# Nanobody designs against a Treponema phosphoesterase

The target is a phosphoesterase from Treponema sp.

Target sequence: MNTFKQNYLTNLIGTQEAVDSLANMEKARLLVVSDSHGNFNSLKTIVQEFGSECDGMIFCGDGIEDIARLVEIAESVPPVLGVVEGNNDPDTYPINDECIKVPLSCSLIAAGHNVFFTHGHRYSLYEGLDGMKEVASNIGCDAVLFGHTHVCFSALTSGNIFVLNPGSCSRPRQGQPSVFAILEVEKGKGYNDAVFYQVVPGERKTFVPELVIF

Starting nanobody, numbered sequentially like the target: EVQLVESGGGLVQPGGSLRLSCAASGVTGRIIAAGWFRQAPGKGREFVATHLDYLGFVRTNYADSVKGRFTISRDNAGNSVYLQMNSLRAEDTAVYYCLFSALAPGGSPGVYKYWGQGTQVTVSS

The two are predicted to dock like this:
Amino acid sequence: MNTFKQNYLTNLIGTQEAVDSLANMEKARLLVVSDSHGNFNSLKTIVQEFGSECDGMIFCGDGIEDIARLVEIAESVPPVLGVVEGNNDPDTYPINDECIKVPLSCSLIAAGHNVFFTHGHRYSLYEGLDGMKEVASNIGCDAVLFGHTHVCFSALTSGNIFVLNPGSCSRPRQGQPSVFAILEVEKGKGYNDAVFYQVVPGERKTFVPELVIF
Amino acid sequence: EVQLVESGGGLVQPGGSLRLSCAASGVTGRIIAAGWFRQAPGKGREFVATHLDYLGFVRTNYADSVKGRFTISRDNAGNSVYLQMNSLRAEDTAVYYCLFSALAPGGSPGVYKYWGQGTQVTVSS
Repeated sequence: MNTFKQNYLTNLIGTQEAVDSLANMEKARLLVVSDSHGNFNSLKTIVQEFGSECDGMIFCGDGIEDIARLVEIAESVPPVLGVVEGNNDPDTYPINDECIKVPLSCSLIAAGHNVFFTHGHRYSLYEGLDGMKEVASNIGCDAVLFGHTHVCFSALTSGNIFVLNPGSCSRPRQGQPSVFAILEVEKGKGYNDAVFYQVVPGERKTFVPELVIF
Repeated sequence: EVQLVESGGGLVQPGGSLRLSCAASGVTGRIIAAGWFRQAPGKGREFVATHLDYLGFVRTNYADSVKGRFTISRDNAGNSVYLQMNSLRAEDTAVYYCLFSALAPGGSPGVYKYWGQGTQVTVSS
């Protein structure tokens, strides 16, 4: 259940009580989705199937109009929602008669882990991950979640910075499935790999992210 | 136009060695992975070895059947991939295919995969 009220200090969408609860949990589940590109039906399918089981949701950009429509199923939306501006998004958007800010980057705390998220389009990704990782490290984050490439990926990288791209929940290129990720975090412990799923109504079908690359 | 040129295959006795090479030209995106796959007659293409360079994150992986015997490597420019095959066995007989994967250029999302035409490796007494 999400109230769709934005906190002006953090830009997170949800009650301050929900944000504080997420930060202090022993274990938290994060629904990580990106690049819906106008495909609300895919986003709706994901949130209806997984949303009530997750403590927070992170959207890594390029679909703010789809996110705004989640008010139609607010009871299924995780109590904390973080959103960022992709290269195809405006920097503000109306939700329930209020105009929310859609920041270029944001962070939240889940089970004691400070998680940085951005779309990635404002970084020179051809030069590698270091730009995003440096920003995250400088503000005390131990994870970088991003989108933009539509290429799902996760790994614990150098400097103990966990990196995750959930891929695109819309129709990816070359007949690849639409995908998203579930990230579980635990207070006082390092990251485990995220679990990737295909967008299949009424079914939980995992996806091996290496299949996009290999 | 992307072209992959495989070389180094051939006939070798059990216990022998071969070195496969694959050179890519015409790839305009960021190459993020290279690898070797093989296909024996009547079977599907199977994983042998991969070298991932996902935007600076580097990892190599090997199939259990080749660990300790095969070594994947790449040149500094990343346009060539190699497979050093030692202690070859009859079950290593297959057509070996190289793979390169690149991020699409110019802000286009996704991955393009490029497969070589294959080089035959035959291990026989």

All structures and binding effects described here are computed predictions, with no measurement behind them.

## CDR2 and CDR3 at target Tyr126, Ile213 and Phe214

Design 1, p.Leu52Thr in the nanobody's CDR2, scores far below the parent, which at this point is the starting sequence. Leu52 rests against Ile213 and Phe214, the hydrophobic last residues of the target chain. With threonine, no reliable binding pose emerges. A shorter, partly polar side chain probably cannot cover this greasy surface.

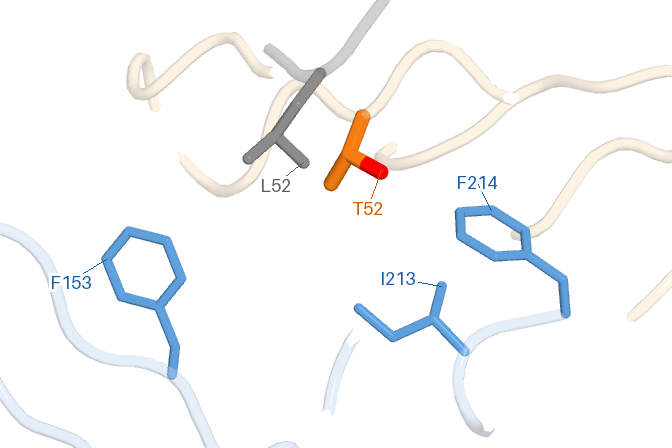
p.Leu52Thr beside target Phe153, Ile213 and Phe214, with the old side chain gray, the new one orange and target residues blue. Each close-up shows one of several predicted models, with close polar atoms joined by dashes; a bond that most other predictions lack is treated as absent in the text.

Design 2 carries p.Pro105Thr in CDR3 and also scores far below the parent. Pro105 only grazes target Tyr126, yet the threonine variant cannot be placed on the target with confidence. So faint a contact does not explain the size of the drop.

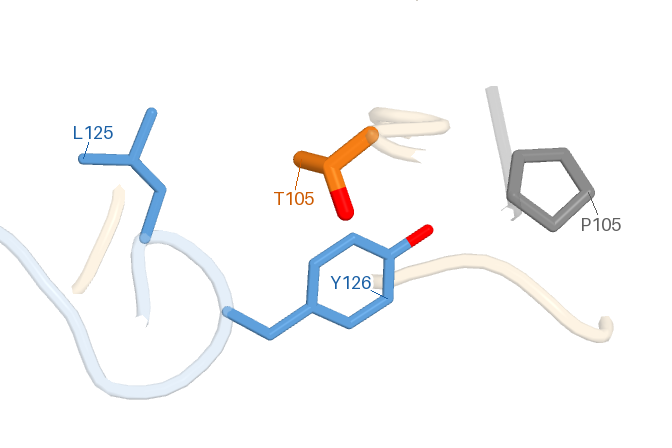
p.Pro105Thr laid onto the parent's pose, near target Leu125 and Tyr126.

With p.Thr50Val in CDR2, design 3 scores far below the parent. Thr50 lies against target Phe214, and the variant's pose is uncertain. Valine has nearly the same shape but a methyl in place of the hydroxyl, so that hydroxyl may matter within the nanobody. No hydrogen bond from it to the target is seen.

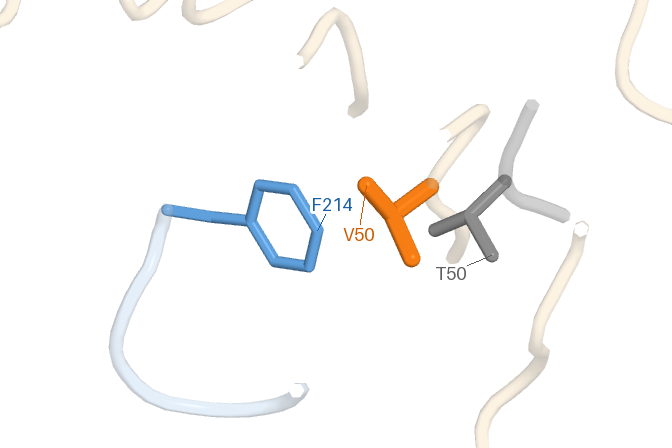
p.Thr50Val next to target Phe214.

The CDR3 substitution p.Ser101Tyr puts design 4 far below the parent. Ser101 sits against target Ile213 and hydrogen-bonds to its backbone, whereas tyrosine yields no dependable complex. Tyrosine has a hydroxyl too, but at the far end of a ring, presumably too distant to make the same bond.

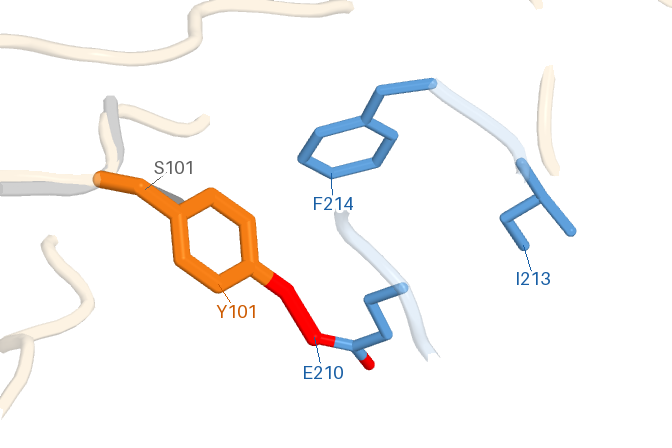
p.Ser101Tyr with target Glu210, Ile213 and Phe214.

Design 5, p.Lys113Tyr in CDR3, scores far below the parent. Lys113 lies along target Ile213 and Phe214 and hydrogen-bonds to the backbone of Leu211; the variant has no convincing pose. Lysine's flexible hydrocarbon stem and charged tip suit both jobs, which a rigid aromatic ring is unlikely to reproduce.

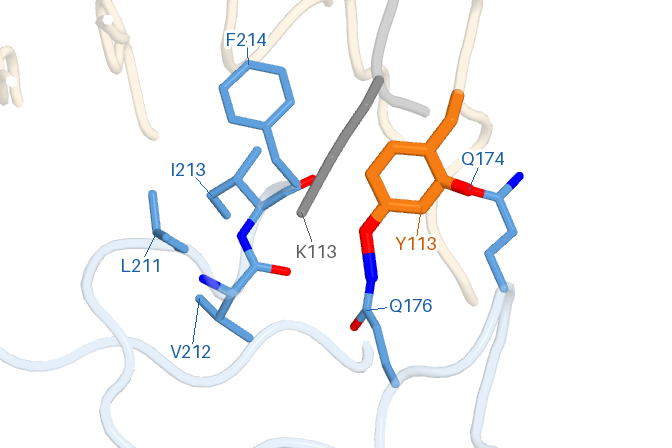
p.Lys113Tyr near target Leu211, Val212, Ile213 and Phe214.

## CDR3 at target Arg173 and Tyr126

One position earlier, p.Tyr112Ser leaves design 6 scoring far below the parent. Tyr112 leans on target Arg173, while serine keeps no consistent contact. Nanobody Tyr54 gains a hydrogen bond to the backbone of target Val151, but Leu52 leaves Ile213 and Phe214, and Lys113 loses its bond to Leu211. The ring seems to brace the wider interface by giving the arginine a broad surface to lie against.

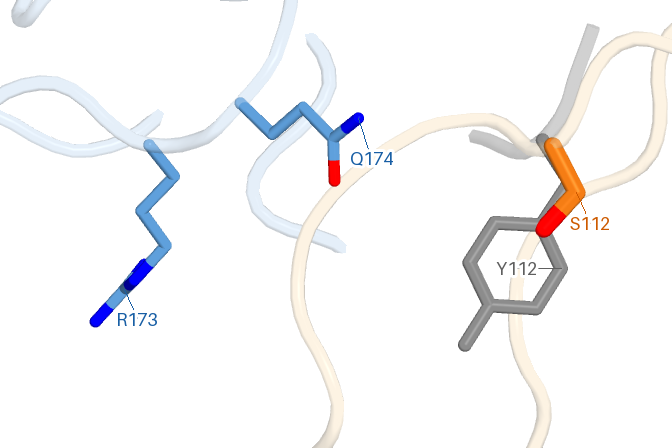
p.Tyr112Ser beside target Arg173 and Gln174.

Design 7 introduces p.Pro105Leu and scores above the parent. Where proline only brushed target Tyr126, leucine nestles against both Tyr126 and Thr149. Its backbone hydrogen-bonds to Tyr126 while nanobody Ala104 gives up such a bond, and Val111 gains contact with target Val212. Threonine also removed the proline in design 2, so the benefit probably comes from leucine's longer nonpolar side chain. This design becomes the parent.

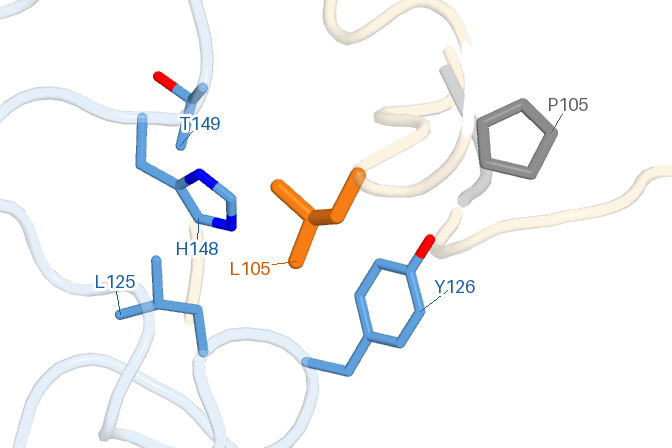
p.Pro105Leu with the previous nanobody laid onto the new pose, showing target Leu125, Tyr126, His148 and Thr149.

## The target's last residues and the Phe153 patch

Design 8 repeats p.Ser101Tyr, now with Leu105 present, and scores below the parent. This time a pose is predicted: tyrosine trades serine's hold on target Ile213 for a hydrogen bond to Glu210 and contacts with Glu210, Leu211 and Phe214. Nanobody Arg59 and Asn61 gain bonds to the target backbone, and Tyr112 reaches Gln174. However, Ile32 and Leu52 lose target Ile213, and Leu99 loses Phe214. The new contacts apparently do not make up for this disturbed hydrophobic packing.

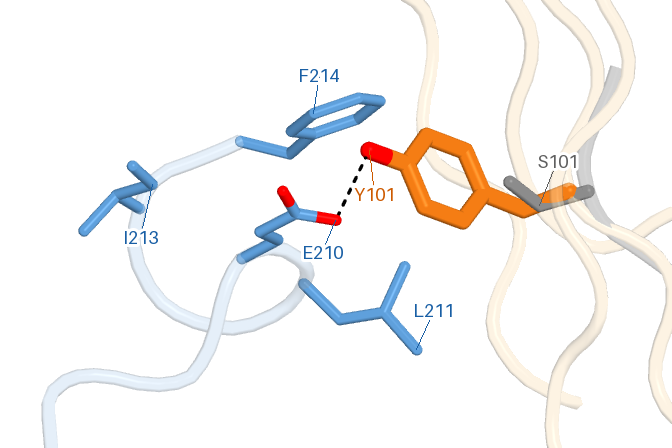
p.Ser101Tyr among target Glu210, Leu211, Ile213 and Phe214.

In CDR2, p.Tyr54Thr sends design 9 far below the parent. Tyr54 fits against a hydrophobic patch that includes target Leu129, Phe146 and Phe153. Threonine gives no trustworthy pose, plausibly because it is too small to span these side chains.

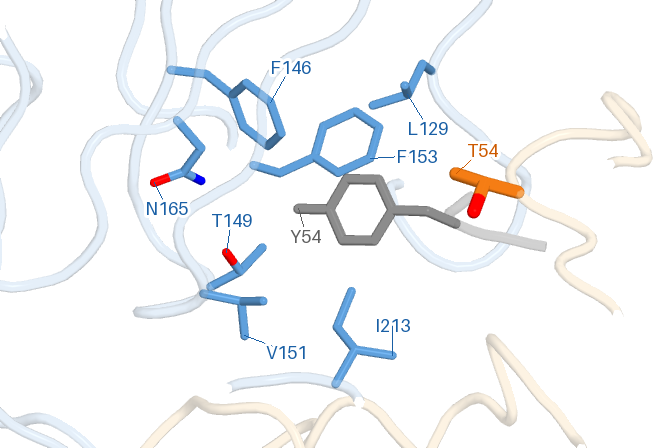
p.Tyr54Thr laid onto the parent's pose, facing target Leu129, Phe146, Val151 and Phe153.

Design 10, p.Leu52Val, scores far below the parent. Leucine contacts target Ile213 and Phe214, but valine only skims Ile213. Nanobody Ile32 and Ser101 also lose their packing against Ile213, and Pro109 leaves target His150. In exchange, Phe37 meets target Phe214, Tyr54 hydrogen-bonds to Thr149, and Lys113 bonds to the Phe214 backbone. Together with design 1, this suggests that position 52 needs leucine's reach and shape, since a short side chain fares poorly even when wholly nonpolar.

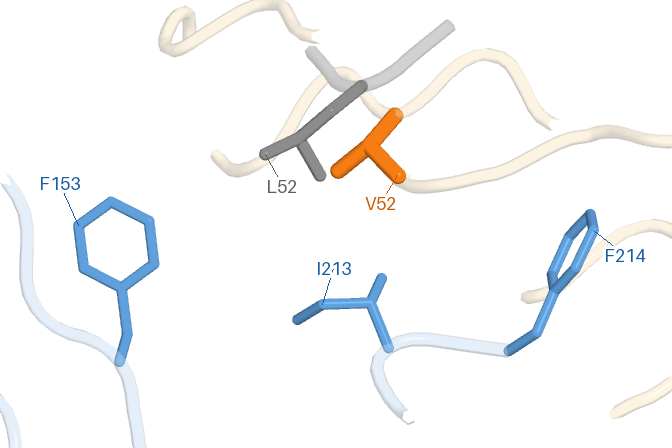
p.Leu52Val with target Phe153, Ile213 and Phe214.

## CDR3 at target His150 and CDR1 at Phe214

With p.Pro109Arg in CDR3, design 11 scores about level with the parent, which stays in place. Proline touches target His150. Arginine extends along His148, Thr149 and His150, hydrogen-bonds to both the side chain and backbone of His148, and bonds to Arg173 through its own backbone. Nanobody Lys113 gains a bond to the target's Phe214 backbone, but Gly110 loses its backbone pairing with Thr149. That loss, and the cost of immobilizing a long charged side chain, may cancel the gains.

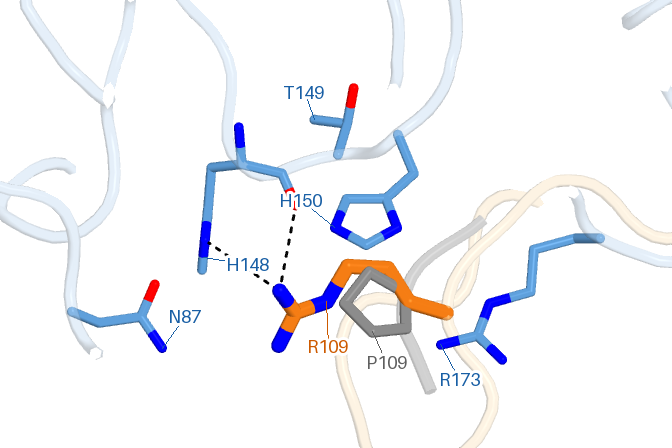
p.Pro109Arg near target His148, Thr149, His150 and Arg173.

The CDR1 substitution p.Ala33Gly lifts design 12 above the parent. Alanine's methyl presses on target Phe214, whereas glycine makes only glancing contact with Ile213 and Phe214. The contacts alone do not explain the gain. Removing the methyl may relieve crowding or let the nanobody backbone settle more comfortably. Gly33 joins Leu105 in the new parent.

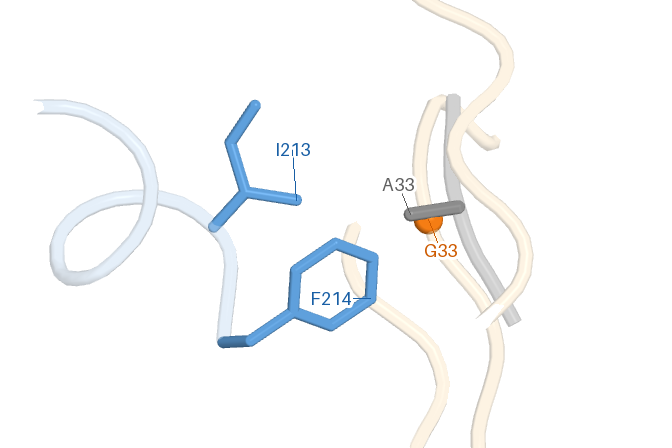
p.Ala33Gly beside target Ile213 and Phe214.

## Side-chain size across the three CDRs

Design 13 carries p.Tyr54Trp and scores far below the parent. Tyrosine contacts target Leu129, Phe146, Val151 and Phe153, while tryptophan leaves the complex poorly defined. Aromatic character is apparently not enough, and the larger double ring may not fit among these residues.

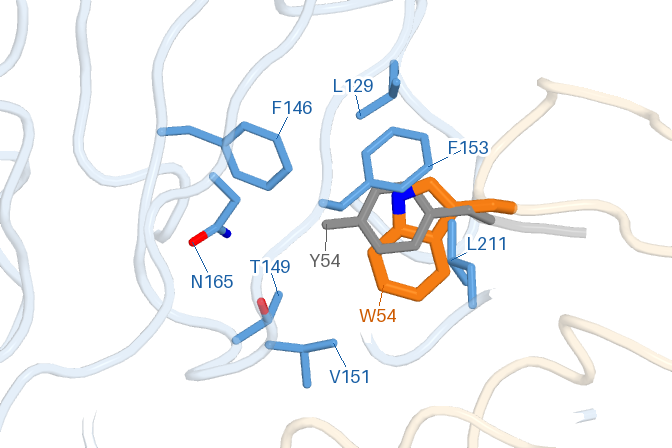
p.Tyr54Trp amid target Leu129, Phe146, Val151 and Phe153.

For p.Ser101Val, design 14, the score is far below the parent's. Valine has no hydroxyl to bond to the backbone of target Ile213 and contacts Phe214 instead. Nanobody Ile32 and Leu52 lose Ile213, and Tyr54 loses Leu129. Ile32 and Tyr54 now meet target Leu211, and Asn61 bonds to the Phe214 backbone. As with tyrosine at this position, the target's last residues sit differently, suggesting that serine's small size and hydrogen bond hold them in register.

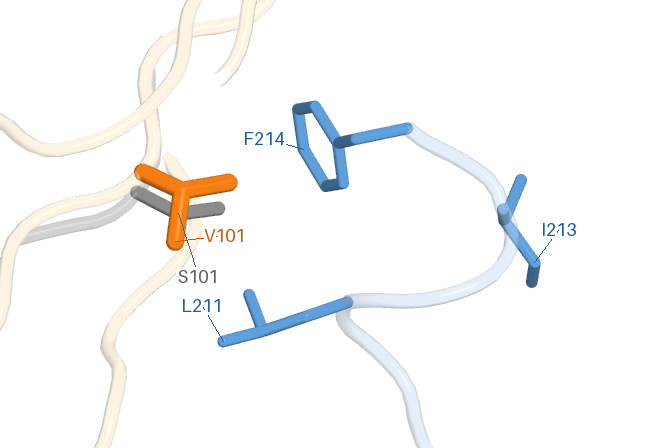
p.Ser101Val with target Leu211, Ile213 and Phe214.

Design 15, p.Pro109Ser, scores much the same as the parent and is not carried forward. Serine keeps proline's contact with target His150 and adds a bond from its backbone to Arg173. With proline, arginine and serine faring alike, side-chain identity seems to matter little here.

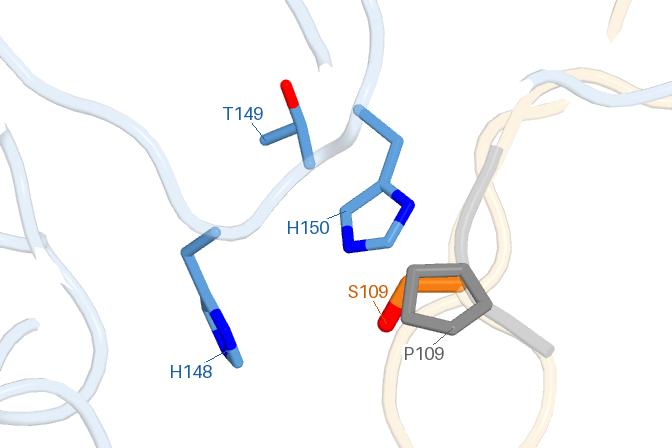
p.Pro109Ser near target His148, Thr149 and His150.

With p.Gly33Trp, design 16 scores far below the parent. Glycine lies just within reach of target Ile213 and Phe214, and tryptophan produces no credible pose. Given that glycine also scores above alanine, the likely reading is that this spot has little room for a side chain.

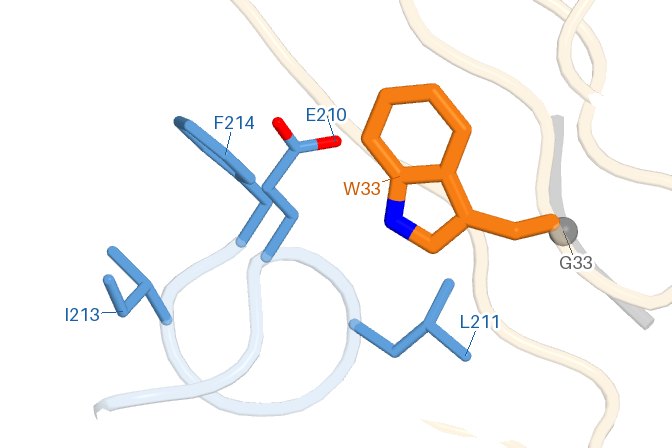
p.Gly33Trp beside target Glu210, Leu211, Ile213 and Phe214.

Design 17, p.Tyr54Asn, scores far below the parent. A small polar amide replaces the ring that contacts target Leu129, Phe146, Val151 and Phe153, and the pose becomes uncertain. Threonine, tryptophan and asparagine together suggest that this hydrophobic patch calls for a ring of about tyrosine's size.

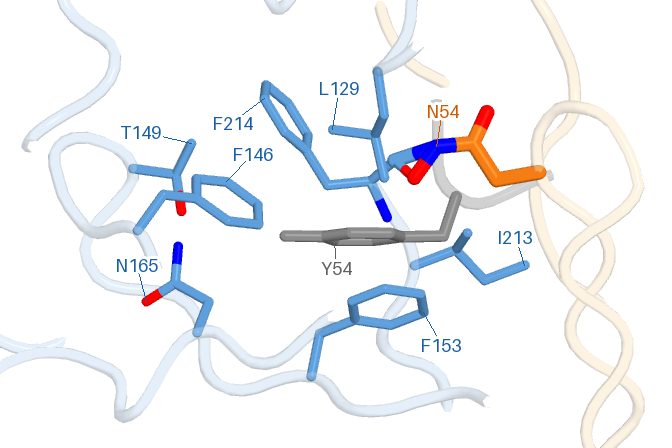
p.Tyr54Asn facing target Leu129, Phe146, Thr149 and Phe153.

## The whole interface

The best design is design 12, p.Ala33Gly+p.Pro105Leu. It scores far above the starting nanobody, and its interface is predicted with confidence.

Final sequence: EVQLVESGGGLVQPGGSLRLSCAASGVTGRIIGAGWFRQAPGKGREFVATHLDYLGFVRTNYADSVKGRFTISRDNAGNSVYLQMNSLRAEDTAVYYCLFSALALGGSPGVYKYWGQGTQVTVSS

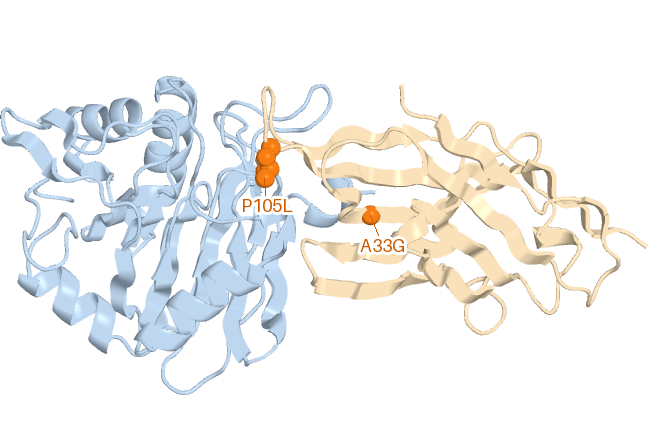
The final complex, with the target pale blue, the nanobody pale orange and the substituted positions of p.Ala33Gly+p.Pro105Leu as orange spheres.

The predictions favor a close fit around target Ile213 and Phe214. On the nanobody, that means leucine's reach at 52, threonine at 50, a small hydrogen-bonding serine at 101, a long, flexible lysine at 113 and glycine at 33. Ile32 and Leu99 complete this packing, and Arg59 forms a salt bridge with nearby target Glu210, though these positions are untested.

For the target patch of Leu129, Phe146, Val151 and Phe153, the predictions favor tyrosine at nanobody position 54, flanked by the untested Leu55 and Phe57. They also favor a nonpolar leucine at 105 against target Tyr126 and Thr149, and the Tyr112 ring against target Arg173. Position 109 tolerates both replacements tried, without benefit.

The changes to avoid, by these predictions, are shortening nanobody residues 52 or 112, adding bulk at 33 or 101, making 54 much smaller or larger, and placing valine at 50, threonine at 105 or tyrosine at 113. New hydrogen bonds deserve caution when they come with lost packing around target Ile213, since every design showing that trade scores below its parent.